# Mutating an antibody Fv against the chaperone NapD

The target, NapD from Aliagarivorans (possibly one domain of it): MDEFHVSSAVVYCQPPSIQALIEELTAYEGVEVHGFHPEGRLVVTVEGGERSGLVDVIEEINRLPKVLCANLVYHQYESNDHNEKEEG

The starting Fv: VH: EVQLLESGGGVVQPGGSLRLSCAASGFIFSFYGMNWVRQAPGRGLEWVSAIIADEGDTYYADSVKGRFTISRDNSKNTLYLQMNSLRAEDTAVYYCAKAYSSSPFFVGINALSYWGQGTLVTVSS VL: DIVMTQSPLSLPVTPGEPASISCRSSQSLVDDSGIQYLDWYLQKPGQSPQLLIYLASIRFSGVPDRFSGSGSGTDFTLKISRVEAEDVGVYYCMQTLQYPLTFGQGTRLEIK

Computed backbone of the complex, before any changes:
Amino acid sequence: MDEFHVSSAVVYCQPPSIQALIEELTAYEGVEVHGFHPEGRLVVTVEGGERSGLVDVIEEINRLPKVLCANLVYHQYESNDHNEKEEG
Amino acid sequence: EVQLLESGGGVVQPGGSLRLSCAASGFIFSFYGMNWVRQAPGRGLEWVSAIIADEGDTYYADSVKGRFTISRDNSKNTLYLQMNSLRAEDTAVYYCAKAYSSSPFFVGINALSYWGQGTLVTVSS
Amino acid sequence: DIVMTQSPLSLPVTPGEPASISCRSSQSLVDDSGIQYLDWYLQKPGQSPQLLIYLASIRFSGVPDRFSGSGSGTDFTLKISRVEAEDVGVYYCMQTLQYPLTFGQGTRLEIK
């Protein structure tokens, strides 16, 4: 509970699939869609208590019919010390 | 974990001024667009103003344009609404609300995902 | 400005029965990518509004699956498959296609 794992990925799809894919992706626990590019790129985060669970979710996403590929673009983040001391 | 706390409401005479503040925590404040939404007593919701991420552009409802100024201080995680030339019809609870997502490089999702508890502004003679 | 019109404005329901709320926009809320920029919010008595549905059909985190949304450009519907007592409140649609953002008038859902 004191730490968690987050991975960021770019999910590629055909442009007409963007709306449907946002719905499919956000149905996974710990998955959020942060935005998209009209050419068929979705910015997604996957979070959970274990690193292996995040890898499994990304692999499941890669196998979705509407997904052309999903690429990991951000390494794991365990704690946030950015700005916390400055603002407190 | 996201928390938004409005303050600065009160009673003011017509033509007066008031500044609202919204203290934000639990997210990286500068990455998100922020909004003010108001609700007159017994009435529906009215969007008032927005400021996009990283001190970007500002937008206003026609009813407040020229009288209200939205601003943010990203170093203090604080959103502001300066309200001038107040009128009786500005009487409302004012809510601070966070956009779901924002990005300068992607189309963001401007749904209002988290709301504060509101602060009451009463404009009365 | 995009005008949002909700119906009905008052909706008495019996618990356990379905409910449906309509929202119509004065212009299409669909962009060139097919994204539909319509949200649904619930304001329970004495509380701040909360997001239920965004982009017409996507449930926000923690929202029960008895809530669903659909839409076709200018006509949008929020459905509750089985109304529970905790669903009482005022439901608002809001468009996010363009500024100024605009809400519907609200639909008050009440237990009869």
């Amino acid at each position: 509970m004191d730490e968690f794992h987050v991975s960021s990925a770019v999910v590629y799809c055909q442009p007409p699939s963007i709306q449907a894919l946002i719905e499919e992706l956000t149905a996974y626990e710990g998955v959020e869609v942060h935005g998209f590019h009209p050419e068929g790129r979705l910015v997604v985060t996957v979070e959970g208590g274990e690193r292996s669970g995040l890898v499994d979710v990304i692999e499941e996403i890669n196998r979705l019919p509407k997904v052309l590929c999903a690429n990991l673009v951000y390494h794991q983040y365990e704690s946030n010390d950015h700005n916390e001391k400055e603002e407190g | 974990e996201v928390q938004l706390l409005e303050s600065g409401g009160g009673v003011v005479q017509p033509g007066g001024s008031l500044r609202l503040s919204c203290a934000a925590s639990g997210f990286i404040f500068s990455f998100y667009g922020m909004n003010w939404v108001r609700q007159a007593p017994g009435r529906g919701l009215e969007w008032v103003s927005a400021i996009i991420a990283d001190e970007g552009d500002t937008y206003y409802a026609d009813s407040v344009k020229g009288r209200f100024t939205i601003s943010r201080d990203n170093s203090k995680n604080t959103l502001y609404l300066q309200m001038n030339s107040l009128r009786a019809e500005d009487t409302a609870v004012y809510y601070c609300a966070k956009a779901y997502s924002s990005s300068p490089f992607f189309v963001g999702i401007n749904a209002l995902s988290y709301w504060g508890q509101g602060t009451l502004v009463t404009v009365s003679s | 400005d995009i005008v949002m019109t909700q119906s009905p404005l008052s909706l008495p329901v019996t618990p356990g029965e379905p409910a449906s709320i309509s929202c119509r926009s004065s212009q299409s809320l669909v962009d060139d990518s097919g994204i539909q920029y319509l949200d649904w919010y619930l304001q329970k008595p004495g509380q701040s509004p909360q997001l239920l549905i965004y982009l017409a059909s996507i449930r926000f985190s923690g929202v029960p699956d008895r809530f669903s949304g659909s839409g076709s450009g200018t006509d949008f519907t929020l459905k509750i498959s089985r109304v529970e007592a905790e669903d009482v409140g005022v439901y608002y649609c809001m468009q996010t296609l363009q500024y100024p953002l605009t809400f519907g008038q609200g639909t008050r859902l009440e237990i009869k």

The site combined a helix, including Ile18, Gln19, Ile22, Glu23 and Thr26, with a strand from Glu32 to His37 and nearby Pro38 and Val43. CDR-H3 lay along the strand, where H:Ser101 hydrogen-bonded to the His34 backbone and H:Val107 paired backbone to backbone with Phe36. CDR-L1 and CDR-L2 covered the helix.

H: and L: mark the heavy and light chains, each numbered sequentially, and unprefixed residues are NapD's. Every structure here, and every gain, loss or tie, was computed rather than measured. Each mutant was built on and compared with the baseline, the best design up to that point.

## H:Phe106Thr, H:Ile109Asn and L:Tyr37Val

H:Phe106 lay against Gly35, Phe36, His37 and Val43, while H:Ile109 only grazed Val33 and L:Tyr37 grazed Phe36. With these three mutations, the modelled complex seemed far more loosely bound, and the baseline stayed.

No reliable binding pose emerged. Losing the large H:Phe106 ring is a plausible cause, but the mutations cannot be separated.

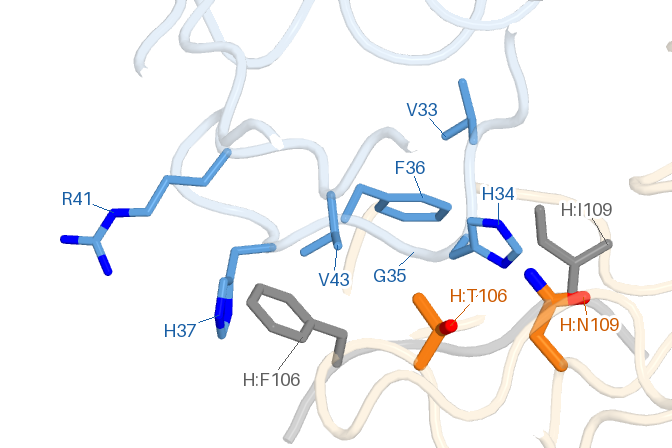
H:Phe106Thr and H:Ile109Asn near Val33 to His37 and Val43, with old side chains in gray, new ones in orange and target residues in blue. Only one of the repeated predictions is pictured each time, with dashes for its possible hydrogen bonds; the text follows the consensus of the predictions, so the two can differ.

## L:Gln36Leu

L:Gln36, in CDR-L1, made only glancing contact with Gln19. The leucine was likely a wash for predicted binding and was not kept.

It too only brushed Gln19, although L:Leu55 picked up contact with Ile22. In this setting, neither side chain at position 36 appeared close enough to contribute much.

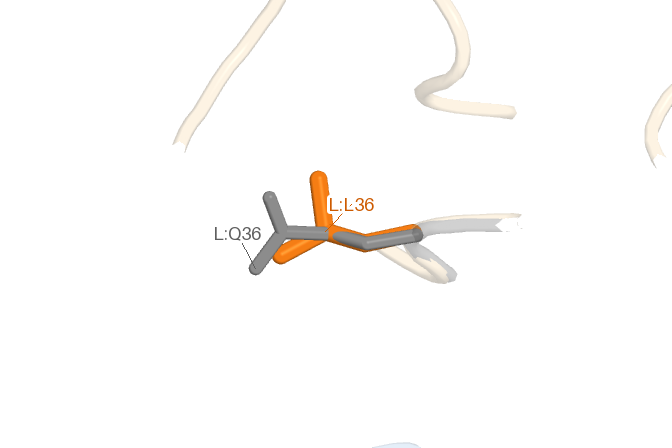
L:Gln36Leu, with no target residue near enough to be drawn.

## L:Ile35Arg

L:Ile35, also in CDR-L1, nestled against Ile18, Gln19 and Phe36, between helix and strand. With arginine there, predicted binding suffered badly, and the isoleucine stayed.

The Fv could no longer be placed with confidence. A long, charged side chain was probably a poor fit for this largely hydrophobic spot.

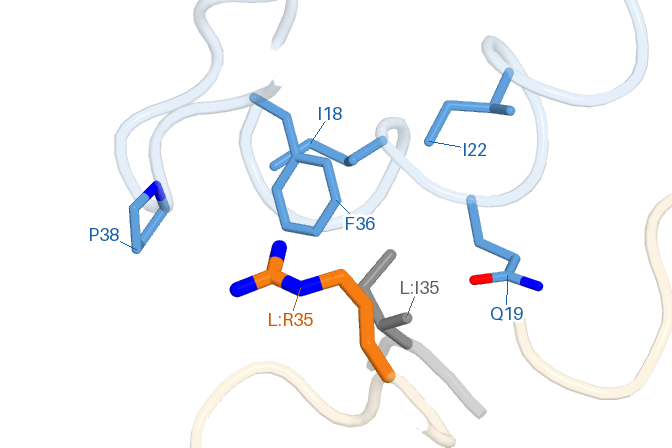
L:Ile35Arg beside Ile18, Gln19, Ile22 and Phe36.

## L:Leu55Met

L:Leu55, in CDR-L2, hydrogen-bonded to Gln19 through its backbone. When it became methionine, computed affinity held about steady, so the baseline was unchanged.

The methionine kept that bond and leaned on Gln19 and Ile22, and L:Gln36 gained its own backbone bond to Gln19. The extra contacts brought no clear benefit.

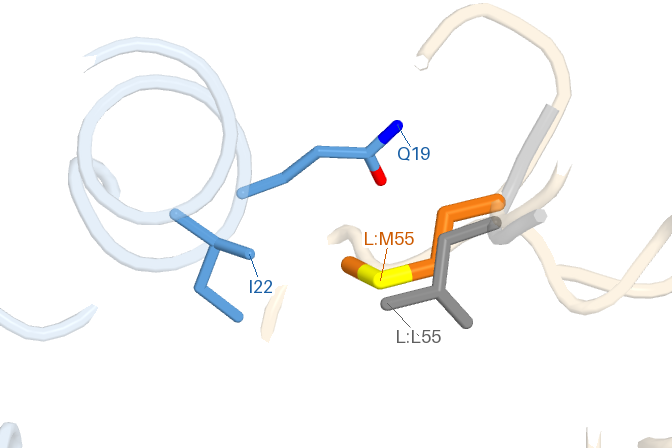
L:Leu55Met next to Gln19 and Ile22.

## L:Ile35Phe

Here an aromatic ring replaced the isoleucine that sat against Ile18, Gln19 and Phe36. Relative to the baseline, this sharply reduced predicted binding, and it was dropped.

As with arginine, there was no trustworthy pose. Being hydrophobic was evidently not enough, and the two results together suggest that room was limited.

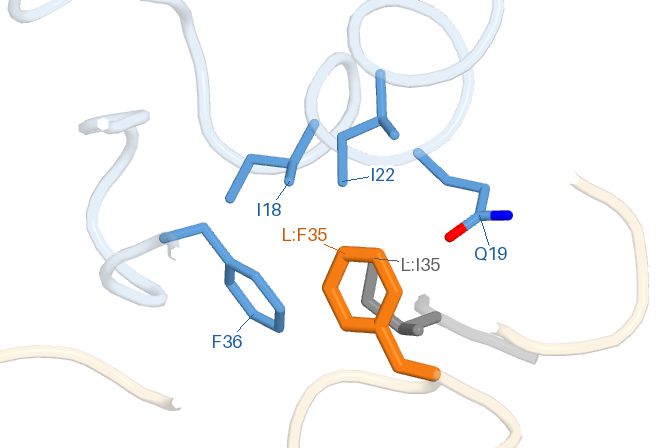
L:Ile35Phe among Ile18, Gln19, Ile22 and Phe36.

## H:Phe105Glu, L:Ile35Val and L:Ser57Arg

H:Phe105 just reached His37, L:Ile35 rested on Ile18, Gln19 and Phe36, and L:Ser57 skimmed Gln19 and Glu23. With all three changed, the modelled complex seemed far more tightly bound, and this became the baseline.

L:Arg57 lay against Glu23 and formed a salt bridge with it, while H:Glu105 made a backbone hydrogen bond to His37. The smaller L:Val35 kept Gln19 and Phe36, leaving Ile18 to L:Ser33. L:Gln36 gained a backbone bond to Gln19, and H:Phe106 traded contact with Phe36 for His34. The salt bridge is an attractive explanation, but this mutant could not apportion the credit.

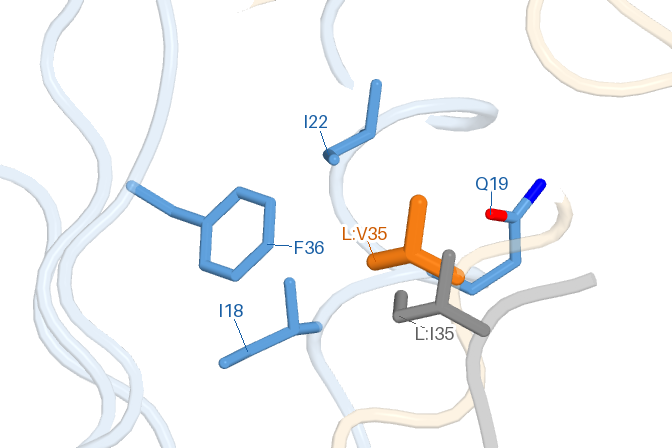
L:Ile35Val beside Ile18, Gln19, Ile22 and Phe36.

## L:Leu101Tyr

L:Leu101, in CDR-L3, had no persistent contact with NapD. Tyrosine there was likely a wash in the predictions and was not carried forward.

The larger ring found no lasting contact either, presumably because the position lay outside the interface.

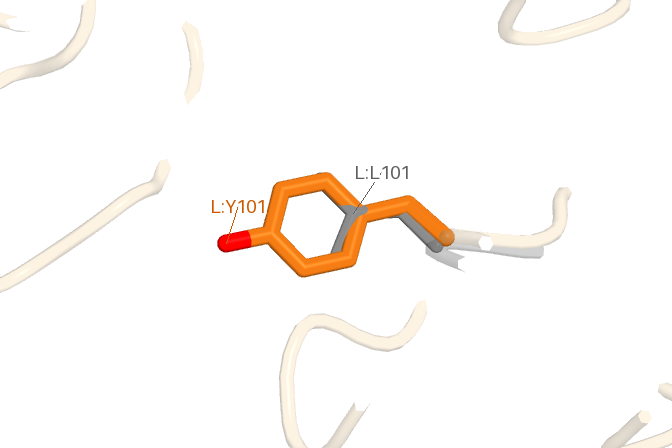
L:Leu101Tyr, with no target residue within drawing range.

## L:Ile58Arg

L:Ile58, in CDR-L2, rested on the helix at Ile22, Glu23 and Thr26. With arginine, predicted binding suffered heavily, and the baseline stood.

The model gave no dependable pose. Although Glu23 offered an opposite charge, this position probably needed compact hydrophobic packing more than a salt bridge.

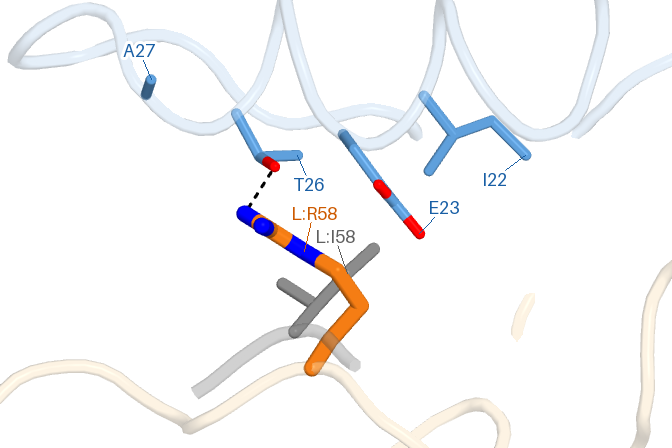
L:Ile58Arg near Ile22, Glu23, Thr26 and Ala27.

## H:Gly108Val

H:Gly108, in CDR-H3, lightly touched His34 and Gly35. Once it was given a valine side chain, computed affinity fell, so the glycine was retained.

The valine made no stable contact. H:Glu105 lost its bond to His37, and both H:Phe106 and H:Ile109 came off His34, with H:Phe106 picking up Phe36 and Arg41. These knock-on changes suggest that the loop relied on glycine's small size or backbone freedom to sit against the strand.

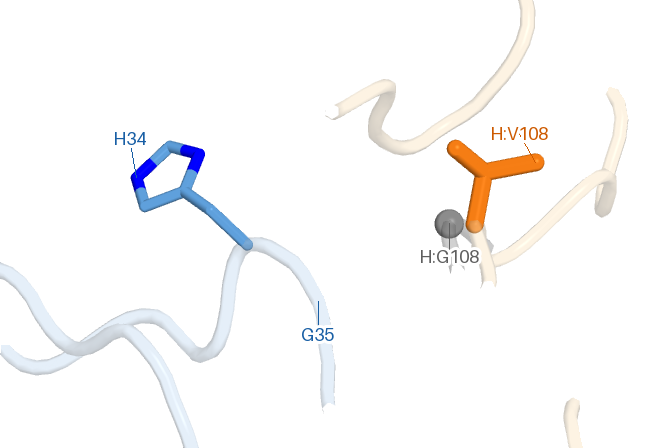
H:Gly108Val by His34 and Gly35.

## H:Ile28Thr

H:Ile28, in CDR-H1, had no consistent contact with the target. Threonine did essentially nothing to predicted binding and was left out.

It also stayed unengaged, so making this position more polar probably had little bearing on the interface.

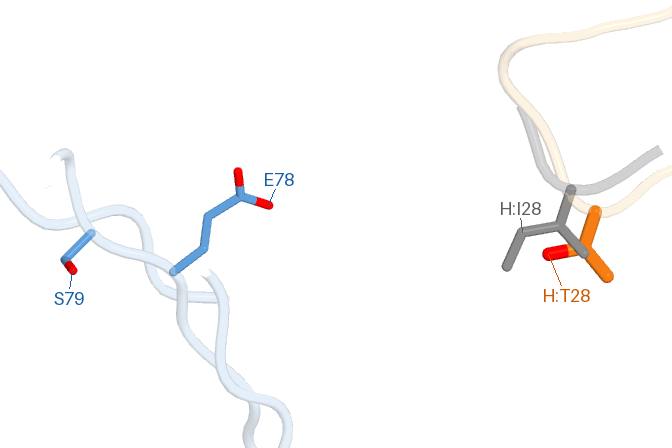
H:Ile28Thr with Glu78 and Ser79.

## H:Phe106Leu, H:Ile109Leu and L:Ile58Val

H:Phe106 covered His34, Gly35, His37 and Val43, H:Ile109 sat on His34, and L:Ile58 spanned Ile22, Glu23 and Thr26. With these conservative swaps, the modelled complex seemed more loosely bound, and none was kept.

H:Leu106 stayed on the strand but exchanged His34 for Phe36, H:Leu109 only brushed Val33, and L:Val58 lost Ile22. Packing appeared thinner overall, though no single mutation could be blamed.

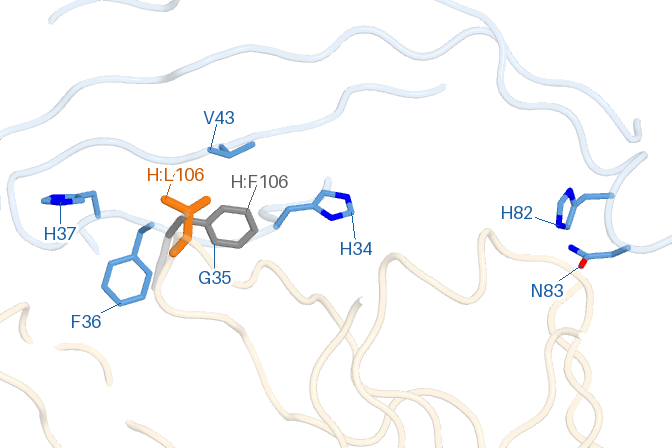
H:Phe106Leu against His34 to His37 and Val43.

## H:Ile109Phe

H:Ile109, in CDR-H3, made its close contact with His34. Phenylalanine was likely an improvement in predicted binding, and it joined the baseline.

The ring stretched along Val33, His34, Gly35 and Phe36 and reached Ile22 on the helix, while L:Ser33 let go of Ile18. Gly35 has no side chain, which may have left room for a broad, flat ring to cover surface that isoleucine missed.

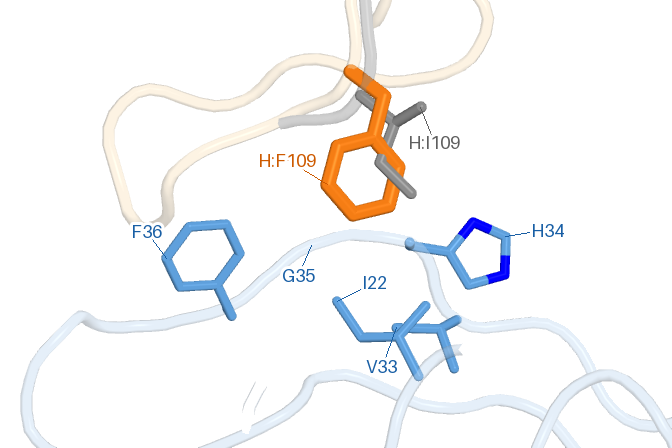
H:Ile109Phe with Ile22 and Val33 to Phe36.

## H:Tyr100Val

H:Tyr100, in CDR-H3, only skimmed Glu32 and Val33. With valine, predicted binding suffered, and the tyrosine stayed.

The valine had no regular contact with NapD. Tyrosine's reach, or its support of the loop, apparently mattered more than its light contacts suggested.

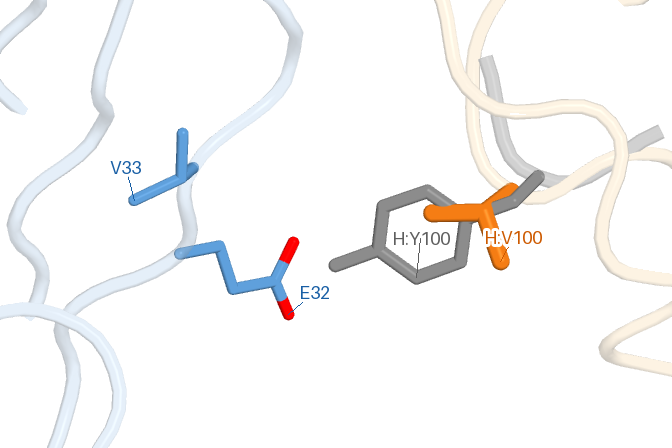
H:Tyr100Val near Glu32 and Val33.

## L:Arg57Glu

L:Arg57 lay against Glu23 and formed a salt bridge with it. When its charge was reversed, computed affinity fell steeply, so the arginine remained.

The glutamate still touched Glu23, putting like charges together. L:Ile58 also lost Thr26, though L:Ser33 regained Ile18. This supports a preference for positive charge here, but the drop probably reflected added repulsion as well as the missing bridge.

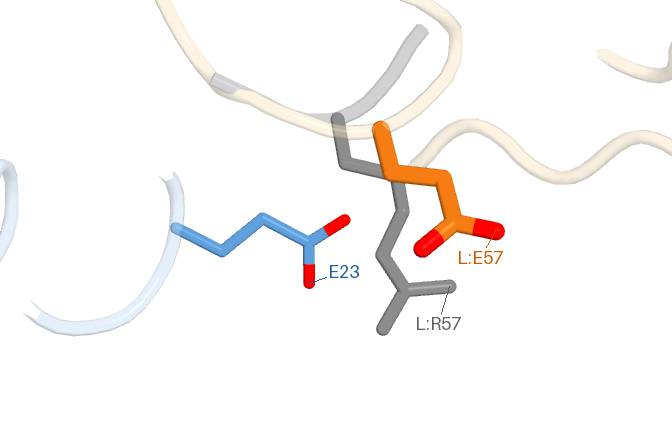
L:Arg57Glu facing Glu23.

## L:Leu55Met on the H:Phe109 baseline

L:Leu55 now touched Ile22 as well as bonding to Gln19 through its backbone. In this background, methionine greatly reduced predicted binding and was not adopted.

It kept both interactions, and the only loss was L:Ser33's contact with Phe36, which hardly explains so large an effect. A mutation that had been neutral in the starting Fv was no longer safe once other positions had changed.

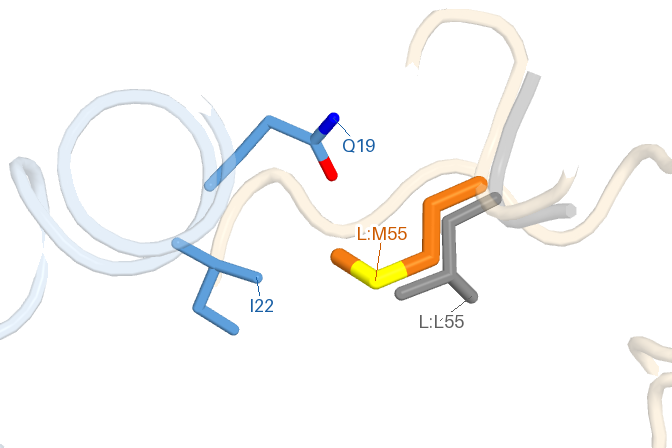
L:Leu55Met alongside Gln19 and Ile22.

## L:Gln36Leu on the H:Phe109 baseline

L:Gln36 had by now acquired a backbone hydrogen bond to Gln19. With leucine, the modelled complex seemed more tightly bound, and this became the baseline.

The leucine preserved the bond and added packing against Gln19, while H:Tyr100 gained a hydrogen bond to Glu32. The intervening mutations may have seated CDR-L1 close enough for a side chain that had earlier made no difference to become useful.

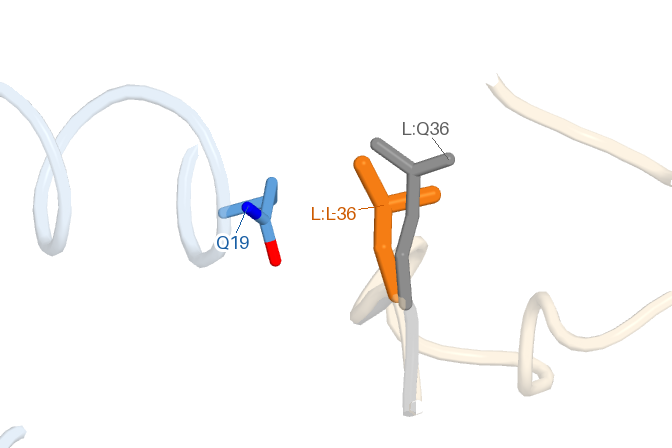
L:Gln36Leu beside Gln19.

## L:Ile58Gln

L:Ile58 still lay across Ile22, Glu23 and Thr26. Glutamine was likely a setback for predicted binding, and the isoleucine was retained.

The glutamine kept contact with Glu23 and hydrogen-bonded to Thr26, but lost Ile22. The polar bond apparently did not repay the lost hydrophobic packing, a reading consistent with the arginine and valine mutants.

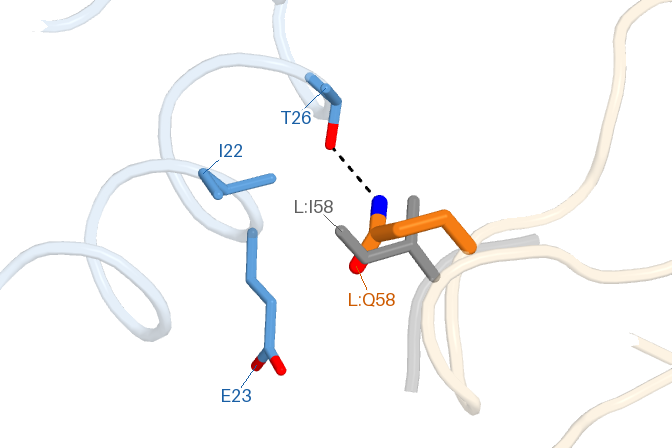
L:Ile58Gln near Ile22, Glu23 and Thr26.

## The resulting Fv

The best design overall: VH: EVQLLESGGGVVQPGGSLRLSCAASGFIFSFYGMNWVRQAPGRGLEWVSAIIADEGDTYYADSVKGRFTISRDNSKNTLYLQMNSLRAEDTAVYYCAKAYSSSPEFVGFNALSYWGQGTLVTVSS VL: DIVMTQSPLSLPVTPGEPASISCRSSQSLVDDSGVLYLDWYLQKPGQSPQLLIYLARIRFSGVPDRFSGSGSGTDFTLKISRVEAEDVGVYYCMQTLQYPLTFGQGTRLEIK

It carried H:Phe105Glu, H:Ile109Phe, L:Ile35Val, L:Gln36Leu and L:Ser57Arg. It was predicted to bind far better than the starting Fv, with a confidently modelled interface.

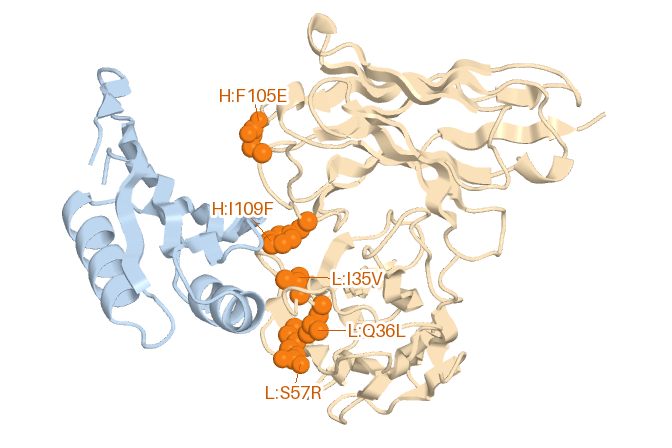
The whole final complex, with NapD in pale blue, the Fv in pale orange and the side chains that differ from the start as orange spheres.

## What NapD wants from a binder

Along the strand, the predictions favored a close-fitting CDR-H3 with phenylalanine at H:109 over Val33 to Phe36, glycine at H:108 and tyrosine at H:100 reaching Glu32. H:Phe106 covered His34, Gly35, His37 and Val43, though it was never mutated alone. Hydrogen bonds from H:Ser101, H:Glu105 and H:Val107 to the strand completed the fit.

On the helix side, they favored arginine at L:57 opposite Glu23, isoleucine at L:58 on Ile22 and Thr26, and a compact aliphatic residue at L:35 against Phe36. Leucines at L:36 and L:55, both bonding to Gln19 through the backbone, were preferred only once other mutations were in place.

The predictions argued against bulk at L:35 or H:108, an acid at L:57, and polar or charged residues at L:58. Mutations at H:28 and L:101, which had no steady hold on the target, made little computed difference.